# Designing a minibinder against POX18

The target is oleate-induced peroxisomal protein POX18 from Candida maltosa.

Target sequence: SVEVDGFNASPLFKELHEGLADKSKAEEAVKAVNAVIVITLKNKEGKEQSWVLDLKKAGTLAKVDGAAPKGDVQLILKDVDFVKLANNKVNGQKLFMNGKLKVKGNMMKATAIESVFKKLDPRPKL

Starting binder sequence: SEEERKKILKETLEAAQSEVMMELRDGKISKETAIAALRALIRIAEANGLPKLAEDFKKFADGFIETLEELEAEQ

Structure prediction before any mutation:
């Protein structure tokens, strides 16, 4: 399971995981991104959790059990800010410039995450 | 090989872009210097047969300029 209690991002990760179960969508995402993206979130209670979005080979999303791998890029931010980013309520460059998004690694691959959400989260935005 | 050379160059240019953005955030360079550096990276990518990377860099730079205007308007 990719859902973690205490994280507002859990429903989004569920949708991404289910979307990537479609092999056609997973292959398209791998071709478009060609990177391993590690997402590390901190919730209101101070708990940290990481997920690995493997869009280089496997086309999968998995919760990290243990130490987070390096990936091609790691995105480090608060759970609430990640949800805002995924819902297009704030752009990632603004979060980066304000210090709310820490990026380790390839920043070009970091920008692909917004496109991935658009393609793999079919839910209408309210 | 040519393929390997292009891969190494692409990785180098992406690292340079990341460094420019970190230096700007840390106040080590001005926004004008950062924009000039990003545009230089575009030209290097174009000159070396990496048109997709050049296009991606252009989109990044355009988004960055919009973000700076938004942040300045909030002051």
């Amino acid at each position: 399971s990719v859902e973690v209690d205490g994280f507002n991002a859990s429903p989004l990760f569920k949708e991404l995981h289910e979307g990537l179960a479609d092999k056609s969508k997973a292959e398209e995402a791998v071709k478009a991104v060609n990177a391993v993206i590690v997402i590390t979130l901190k919730n209101k209670e101070g708990k940290e959790q990481s997920w690995v979005l493997d869009l280089k080979k496997a086309g999968t999303l998995a919760k990290v059990d243990g130490a987070a791998p390096k990936g091609d890029v790691q995105l480090i931010l608060k759970d609430v800010d990640f949800v805002k980013l995924a819902n297009n309520k704030v752009n990632g460059q603004k979060l980066f410039m304000n210090g709310k998004l820490k990026v380790k690694g390839n920043m070009m691959k970091a920008t692909a995450i917004e496109s991935v959400f658009k393609k793999l989260d079919p839910r209408p935005k309210l | 090989s040519e393929e390997e050379r292009k891969k190494i160059l692409k990785e180098t240019l992406e690292a340079a872009q990341s460094e420019v953005m970190m230096e700007l955030r840390d106040g080590k360079i001005s926004k004008e210097t950062a924009i000039a550096a990003l545009r230089a990276l575009i030209r290097i990518a174009e000159a070396n047969g990496l048109p997709k990377l050049a296009e991606d860099f252009k989109k990044f730079a355009d988004g960055f300029i919009e973000t700076l205007e938004e942040l300045e308007a909030e002051q």

All structures and effects of sequence changes described here are computed predictions, not measurements.

1. Under G63→V, the interface with the target is predicted to become stronger. Glycine 63, in the binder's third helix, only grazes target Q93, whereas valine packs against it. The added side chain plausibly fills empty space, and replacing flexible glycine may also steady the helix. This candidate becomes the parent sequence.

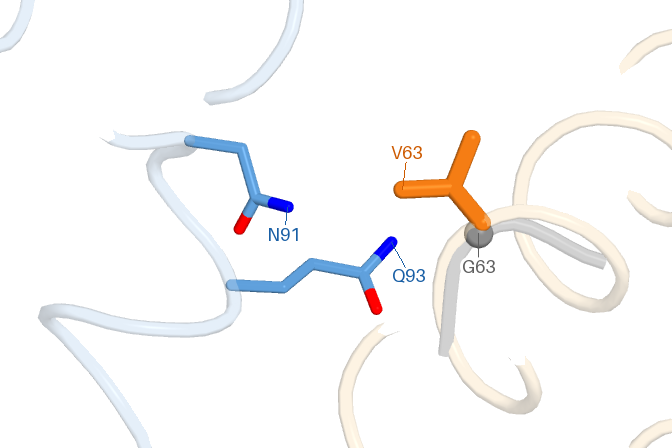
G63→V, with the old residue in gray, the new one in orange, and target N91 and Q93 in blue. Here and below, any dashes link polar atoms that lie close in one sampled model; the text goes by what most predictions agree on, which may be fewer bonds.

2. For the T67→I/L71→M variant, predicted binding deteriorates. On the third helix, isoleucine still packs against target Q93 and K94, but replaces threonine's hydrogen bond to N91 with simple contact. Methionine 71 keeps target M97 and lets go of K94, while binder F64 loses its backbone hydrogen bond to Q93. Either change could be responsible, and neither is kept.

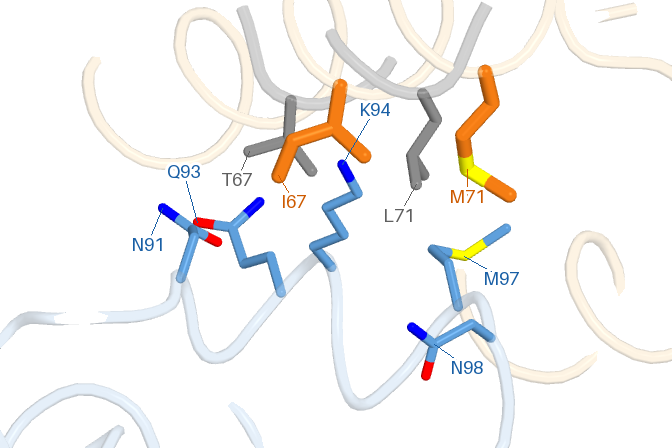
T67→I/L71→M beside target N91, Q93, K94 and M97.

3. What S18→Q/L24→F/R25→S produces is weaker modelled binding. In the first helix, S18 hydrogen-bonds to the backbone of target M107; the longer glutamine bonds to the G105 backbone instead. Phenylalanine 24 loses leucine's contact with target M97, although third-helix residues now reach it. Serine 25 touches target F96, as arginine did. The changes at 18 and 24 look the likelier causes, and the parent sequence stays.

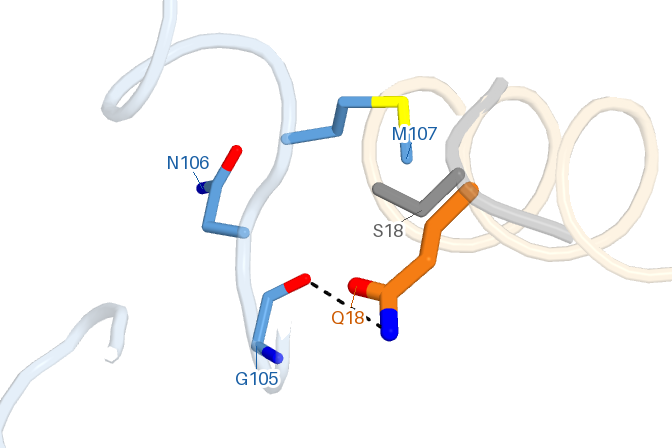
S18→Q beside target G105, N106 and M107.

4. Computed binding strength for Q17→W/E70→D is lower than for the parent sequence. Tryptophan, on the first helix, lies against target M108 as glutamine did. On the third helix, aspartate keeps glutamate's charge but loses its salt bridge to target K94, probably because it is one carbon shorter. Binder F60 also loses its backbone hydrogen bond to target Q93 and its contact with M107, perhaps displaced by the bulky tryptophan. Both changes are dropped.

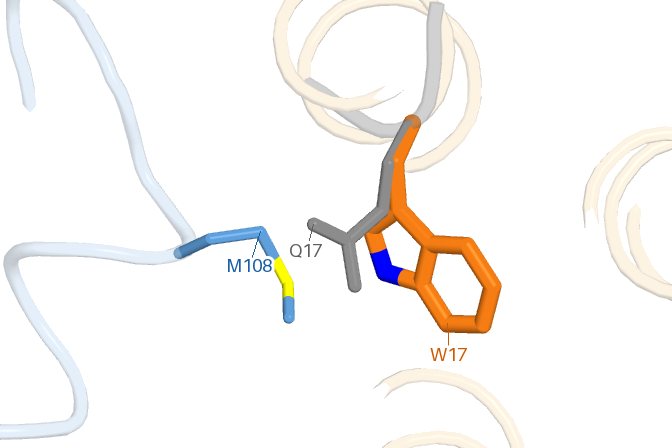
Q17→W beside target M108.

5. E14→I/F57→I is predicted to be a wash. Isoleucine 14, on the first helix, trades a hydrogen bond to target N106 for packing against N106 and M108. Position 57, on the third, still touches M108. Binder S18 and F60 lose their hydrogen bonds to the target, while new packing forms on target Q93, F96 and M97. These gains and losses may cancel, and the parent sequence is retained.

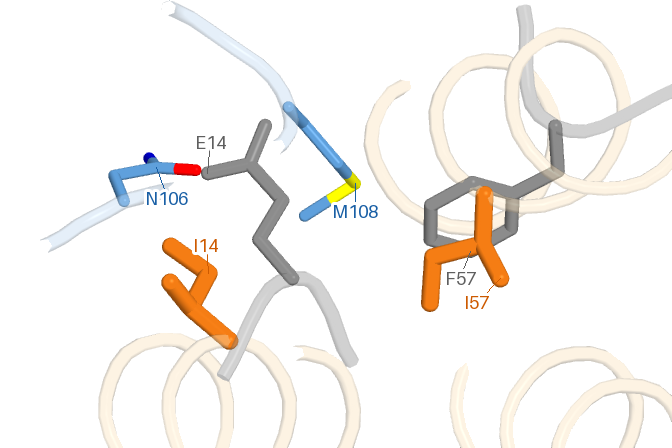
E14→I/F57→I beside target N106 and M108.

6. Under E14→Y/M21→W/F60→Y, the interface is expected to become far weaker. In the parent sequence, E14 hydrogen-bonds to target N106, M21 rests on target F96 and M107, and F60 nestles among target Q93, M107, M108 and T111. The new binder cannot be placed reliably, so its contacts offer no explanation. Larger side chains may overcrowd a closely fitted patch, but that is conjecture. None is carried forward.

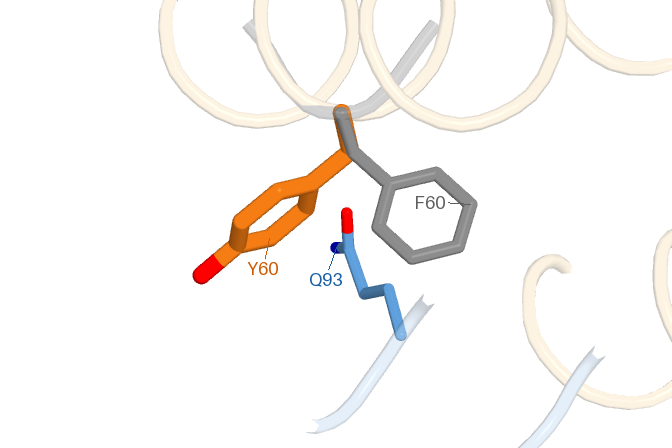
F60→Y near target Q93, with the old binder superimposed on the new pose.

7. For the V20→T/T67→V variant, modelled binding persists essentially unchanged. Position 20, in the first helix, makes no consistent target contact as either residue. Valine 67 resembles threonine in shape and packs against target N91, Q93 and K94 without the hydrogen bond to N91. That bond therefore appears dispensable, which makes its loss a poor explanation for candidate 2. The parent sequence stays.

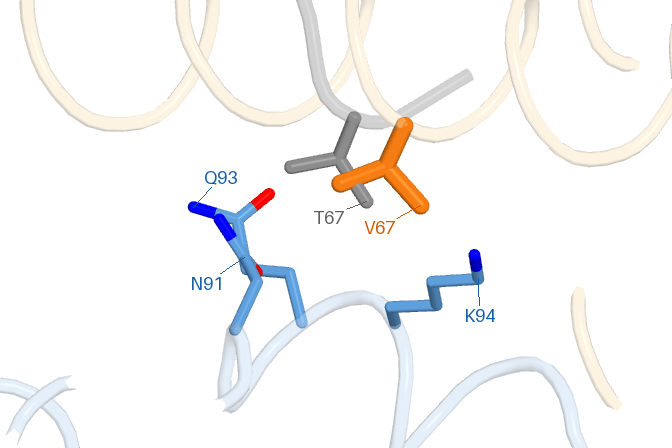
T67→V beside target N91, Q93 and K94.

8. What F57→I produces alone is slightly weaker predicted binding. Isoleucine still touches target M108, but neighboring binder F60 no longer does. The aromatic ring at 57 may help hold this cluster together. Candidate 5 carried the same change without a net cost, so E14→I may have compensated there. F57 is kept.

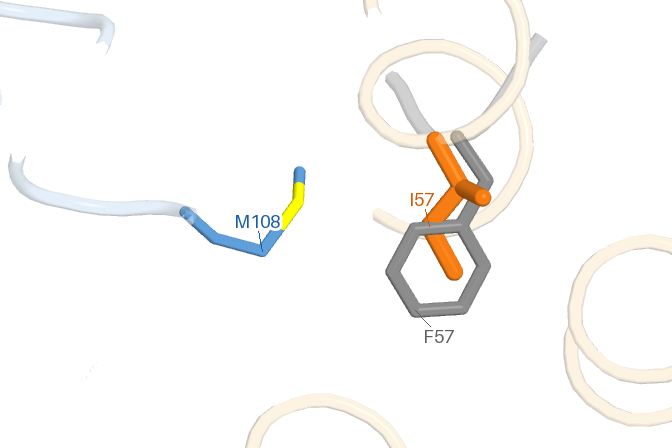
F57→I beside target M108.

9. Predicted binding strength for E14→S/S18→L/T67→L is below that of the parent sequence. Serine 14 preserves the hydrogen bond to target N106. Leucine 18 packs against target F96 and M107 but has no hydroxyl to offer the M107 backbone. Leucine 67 loses target N91, and binder L71 comes away from target K94 and M97. The larger leucines may shift how the helices sit, though their effects cannot be separated. All three changes are discarded.

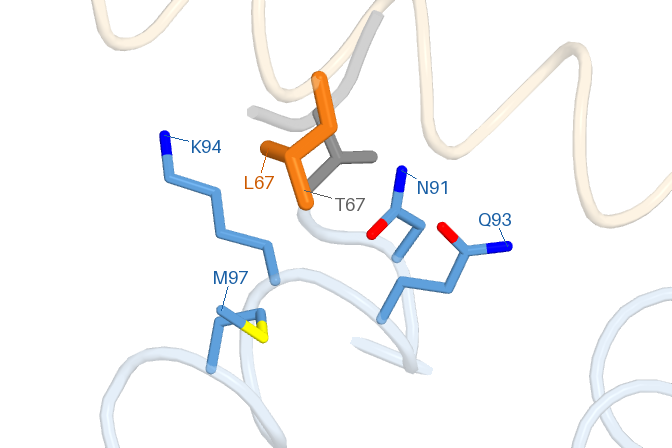
T67→L beside target N91, Q93, K94 and M97.

10. I8→E/S18→T is computed to be an improvement. Threonine keeps serine's hydrogen bond to the backbone of target M107 and, with an extra methyl group, also packs against that residue. Binder M22 gains contact with target F96 and V103, while binder Q17 eases off M108. Position 8, in the first helix, has no lasting target contact before or after. Threonine is thus the more visible explanation, but it is not tested alone. Both changes enter the parent sequence.

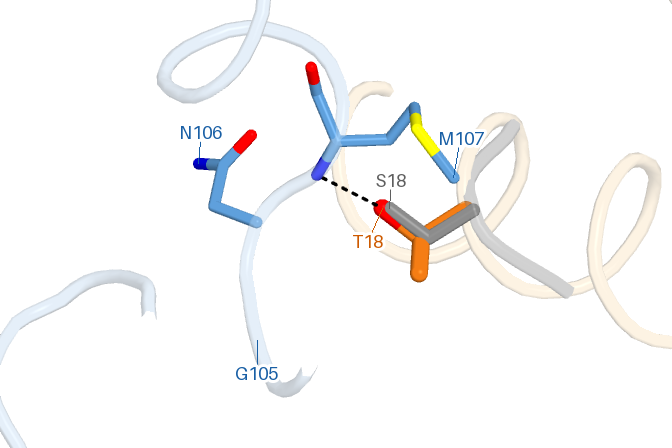
S18→T beside target G105, N106 and M107.

11. Under E14→H/T18→Y/V63→D, the modelled interface becomes much weaker. Histidine 14 touches target M108 but loses the hydrogen bond to N106. Tyrosine 18 still lies against target M107, yet bonds to the V103 backbone instead. Aspartate 63 scarcely reaches target Q93, and binder F60 loses both its packing and its backbone hydrogen bond there. A short, charged side chain seems a poor substitute for valine, although all three changes may contribute. The parent sequence stands.

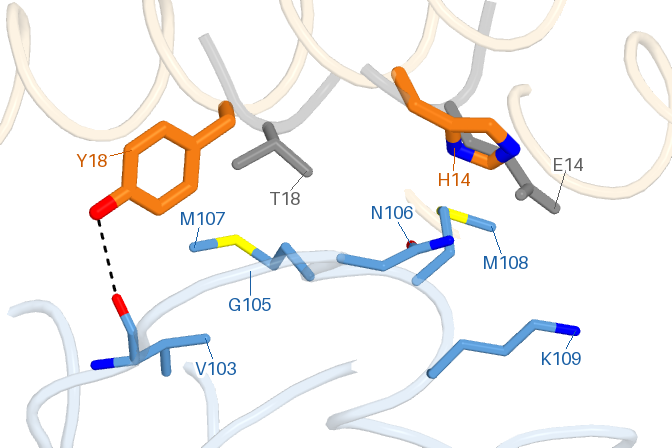
E14→H/T18→Y beside target V103, N106, M107 and M108.

12. For the Q17→V/R25→K/T67→V variant, binding is predicted to improve. Valine 17 packs against target M108, which glutamine only brushed, pairing a nonpolar side chain with methionine. Lysine 25 keeps arginine's contact with target F96. Valine 67 holds target Q93 and K94 without the N91 hydrogen bond. Elsewhere, binder F64 loses its backbone bond to Q93, and binder L71 leaves target M97. Since T67→V was part of a neutral pair in candidate 7, the gain may come from 17 or 25. This candidate becomes the parent sequence.

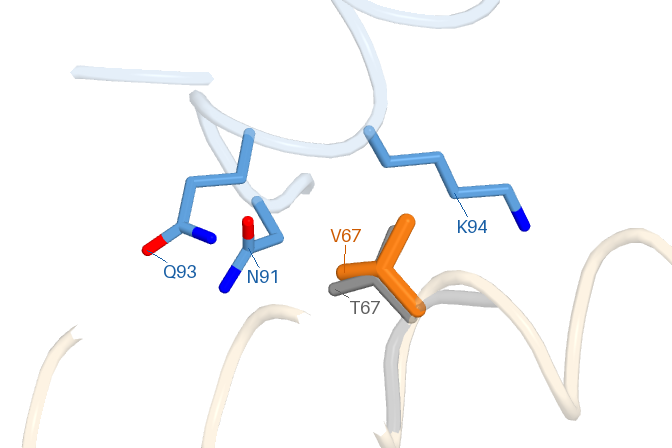
T67→V with target N91, Q93 and K94.

13. What K7→R/A16→G/F64→L produces is tighter predicted binding. First-helix positions 7 and 16 make no stable target contact in either form. On the third helix, leucine 64 gives up phenylalanine's contact with target M97 and restores the backbone hydrogen bond to Q93. Binder L71 returns to M97 and binder M21 reaches Q93, though binder M22 leaves target V103. The smaller leucine may let the helix settle better, but indirect effects from 7 and 16 remain possible. All three changes are carried forward.

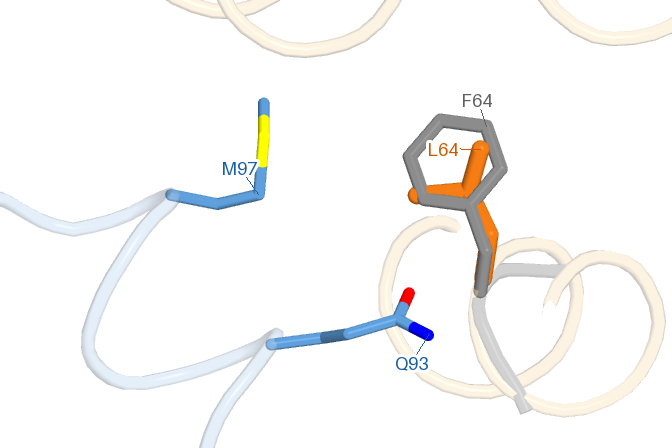
F64→L beside target Q93 and M97.

14. Expected binding strength for V17→H/V63→E/V67→T is lower than for the parent sequence. Histidine 17 touches target M107 as well as M108. Glutamate 63 adds a hydrogen bond to target N91, and threonine 67 bonds to N91 and Q93. However, binder E70 loses its salt bridge to target K94, and binder E14 and M21 lose contact with target M108 and Q93, respectively. The new hydrogen bonds may not repay these losses and the cost of stripping water from polar groups. The parent sequence is retained.

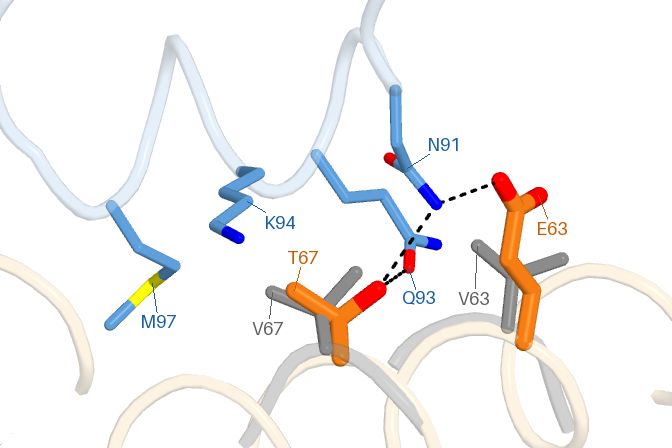
V63→E/V67→T beside target N91, Q93, K94 and M97.

The best design is candidate 13, predicted to bind far better than the starting binder. It carries K7→R/I8→E/A16→G/Q17→V/S18→T/R25→K/G63→V/F64→L/T67→V.

Final binder sequence: SEEERKRELKETLEAGVTEVMMELKDGKISKETAIAALRALIRIAEANGLPKLAEDFKKFADVLIEVLEELEAEQ

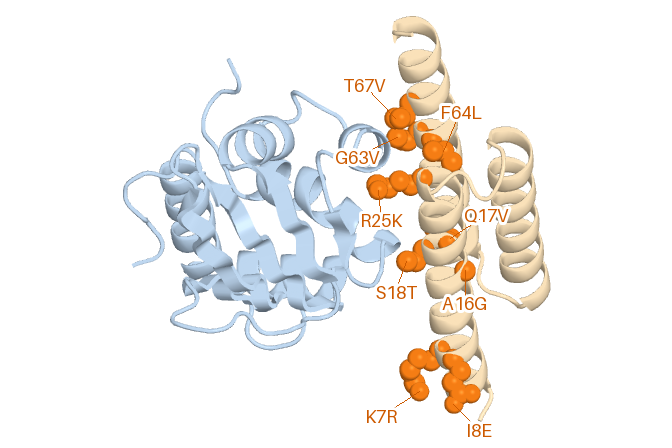
The final complex, with the target in pale blue, the binder in pale orange, and side chains that differ from the start as orange spheres.

The predictions favor a largely nonpolar face built from the binder's first and third helices. At its center, M21 and F60 cover target Q93, F96, M107, M108 and T111. Binder V17 and F57 flank target M108, M22 and K25 meet target F96, and L24 and L71 rest on target M97. Compact nonpolar side chains suit the region around target Q93: valine at 63 and 67, and leucine at 64. Of these, only V63 shows its benefit in isolation.

The favored polar contacts depend on reach. They are a small hydroxyl-bearing residue at 18, preferably threonine, for the target M107 backbone; a hydrogen-bonding residue at 14 for target N106, though this seems negotiable; and glutamates at 70 and 74 for target K94.

Mostly on the evidence of combined changes, the predictions disfavor large residues at 18, bulkier aromatics at 17, 21, 24 and 60, acidic residues at 63, isoleucine or leucine at 67, and a shortened side chain at 70.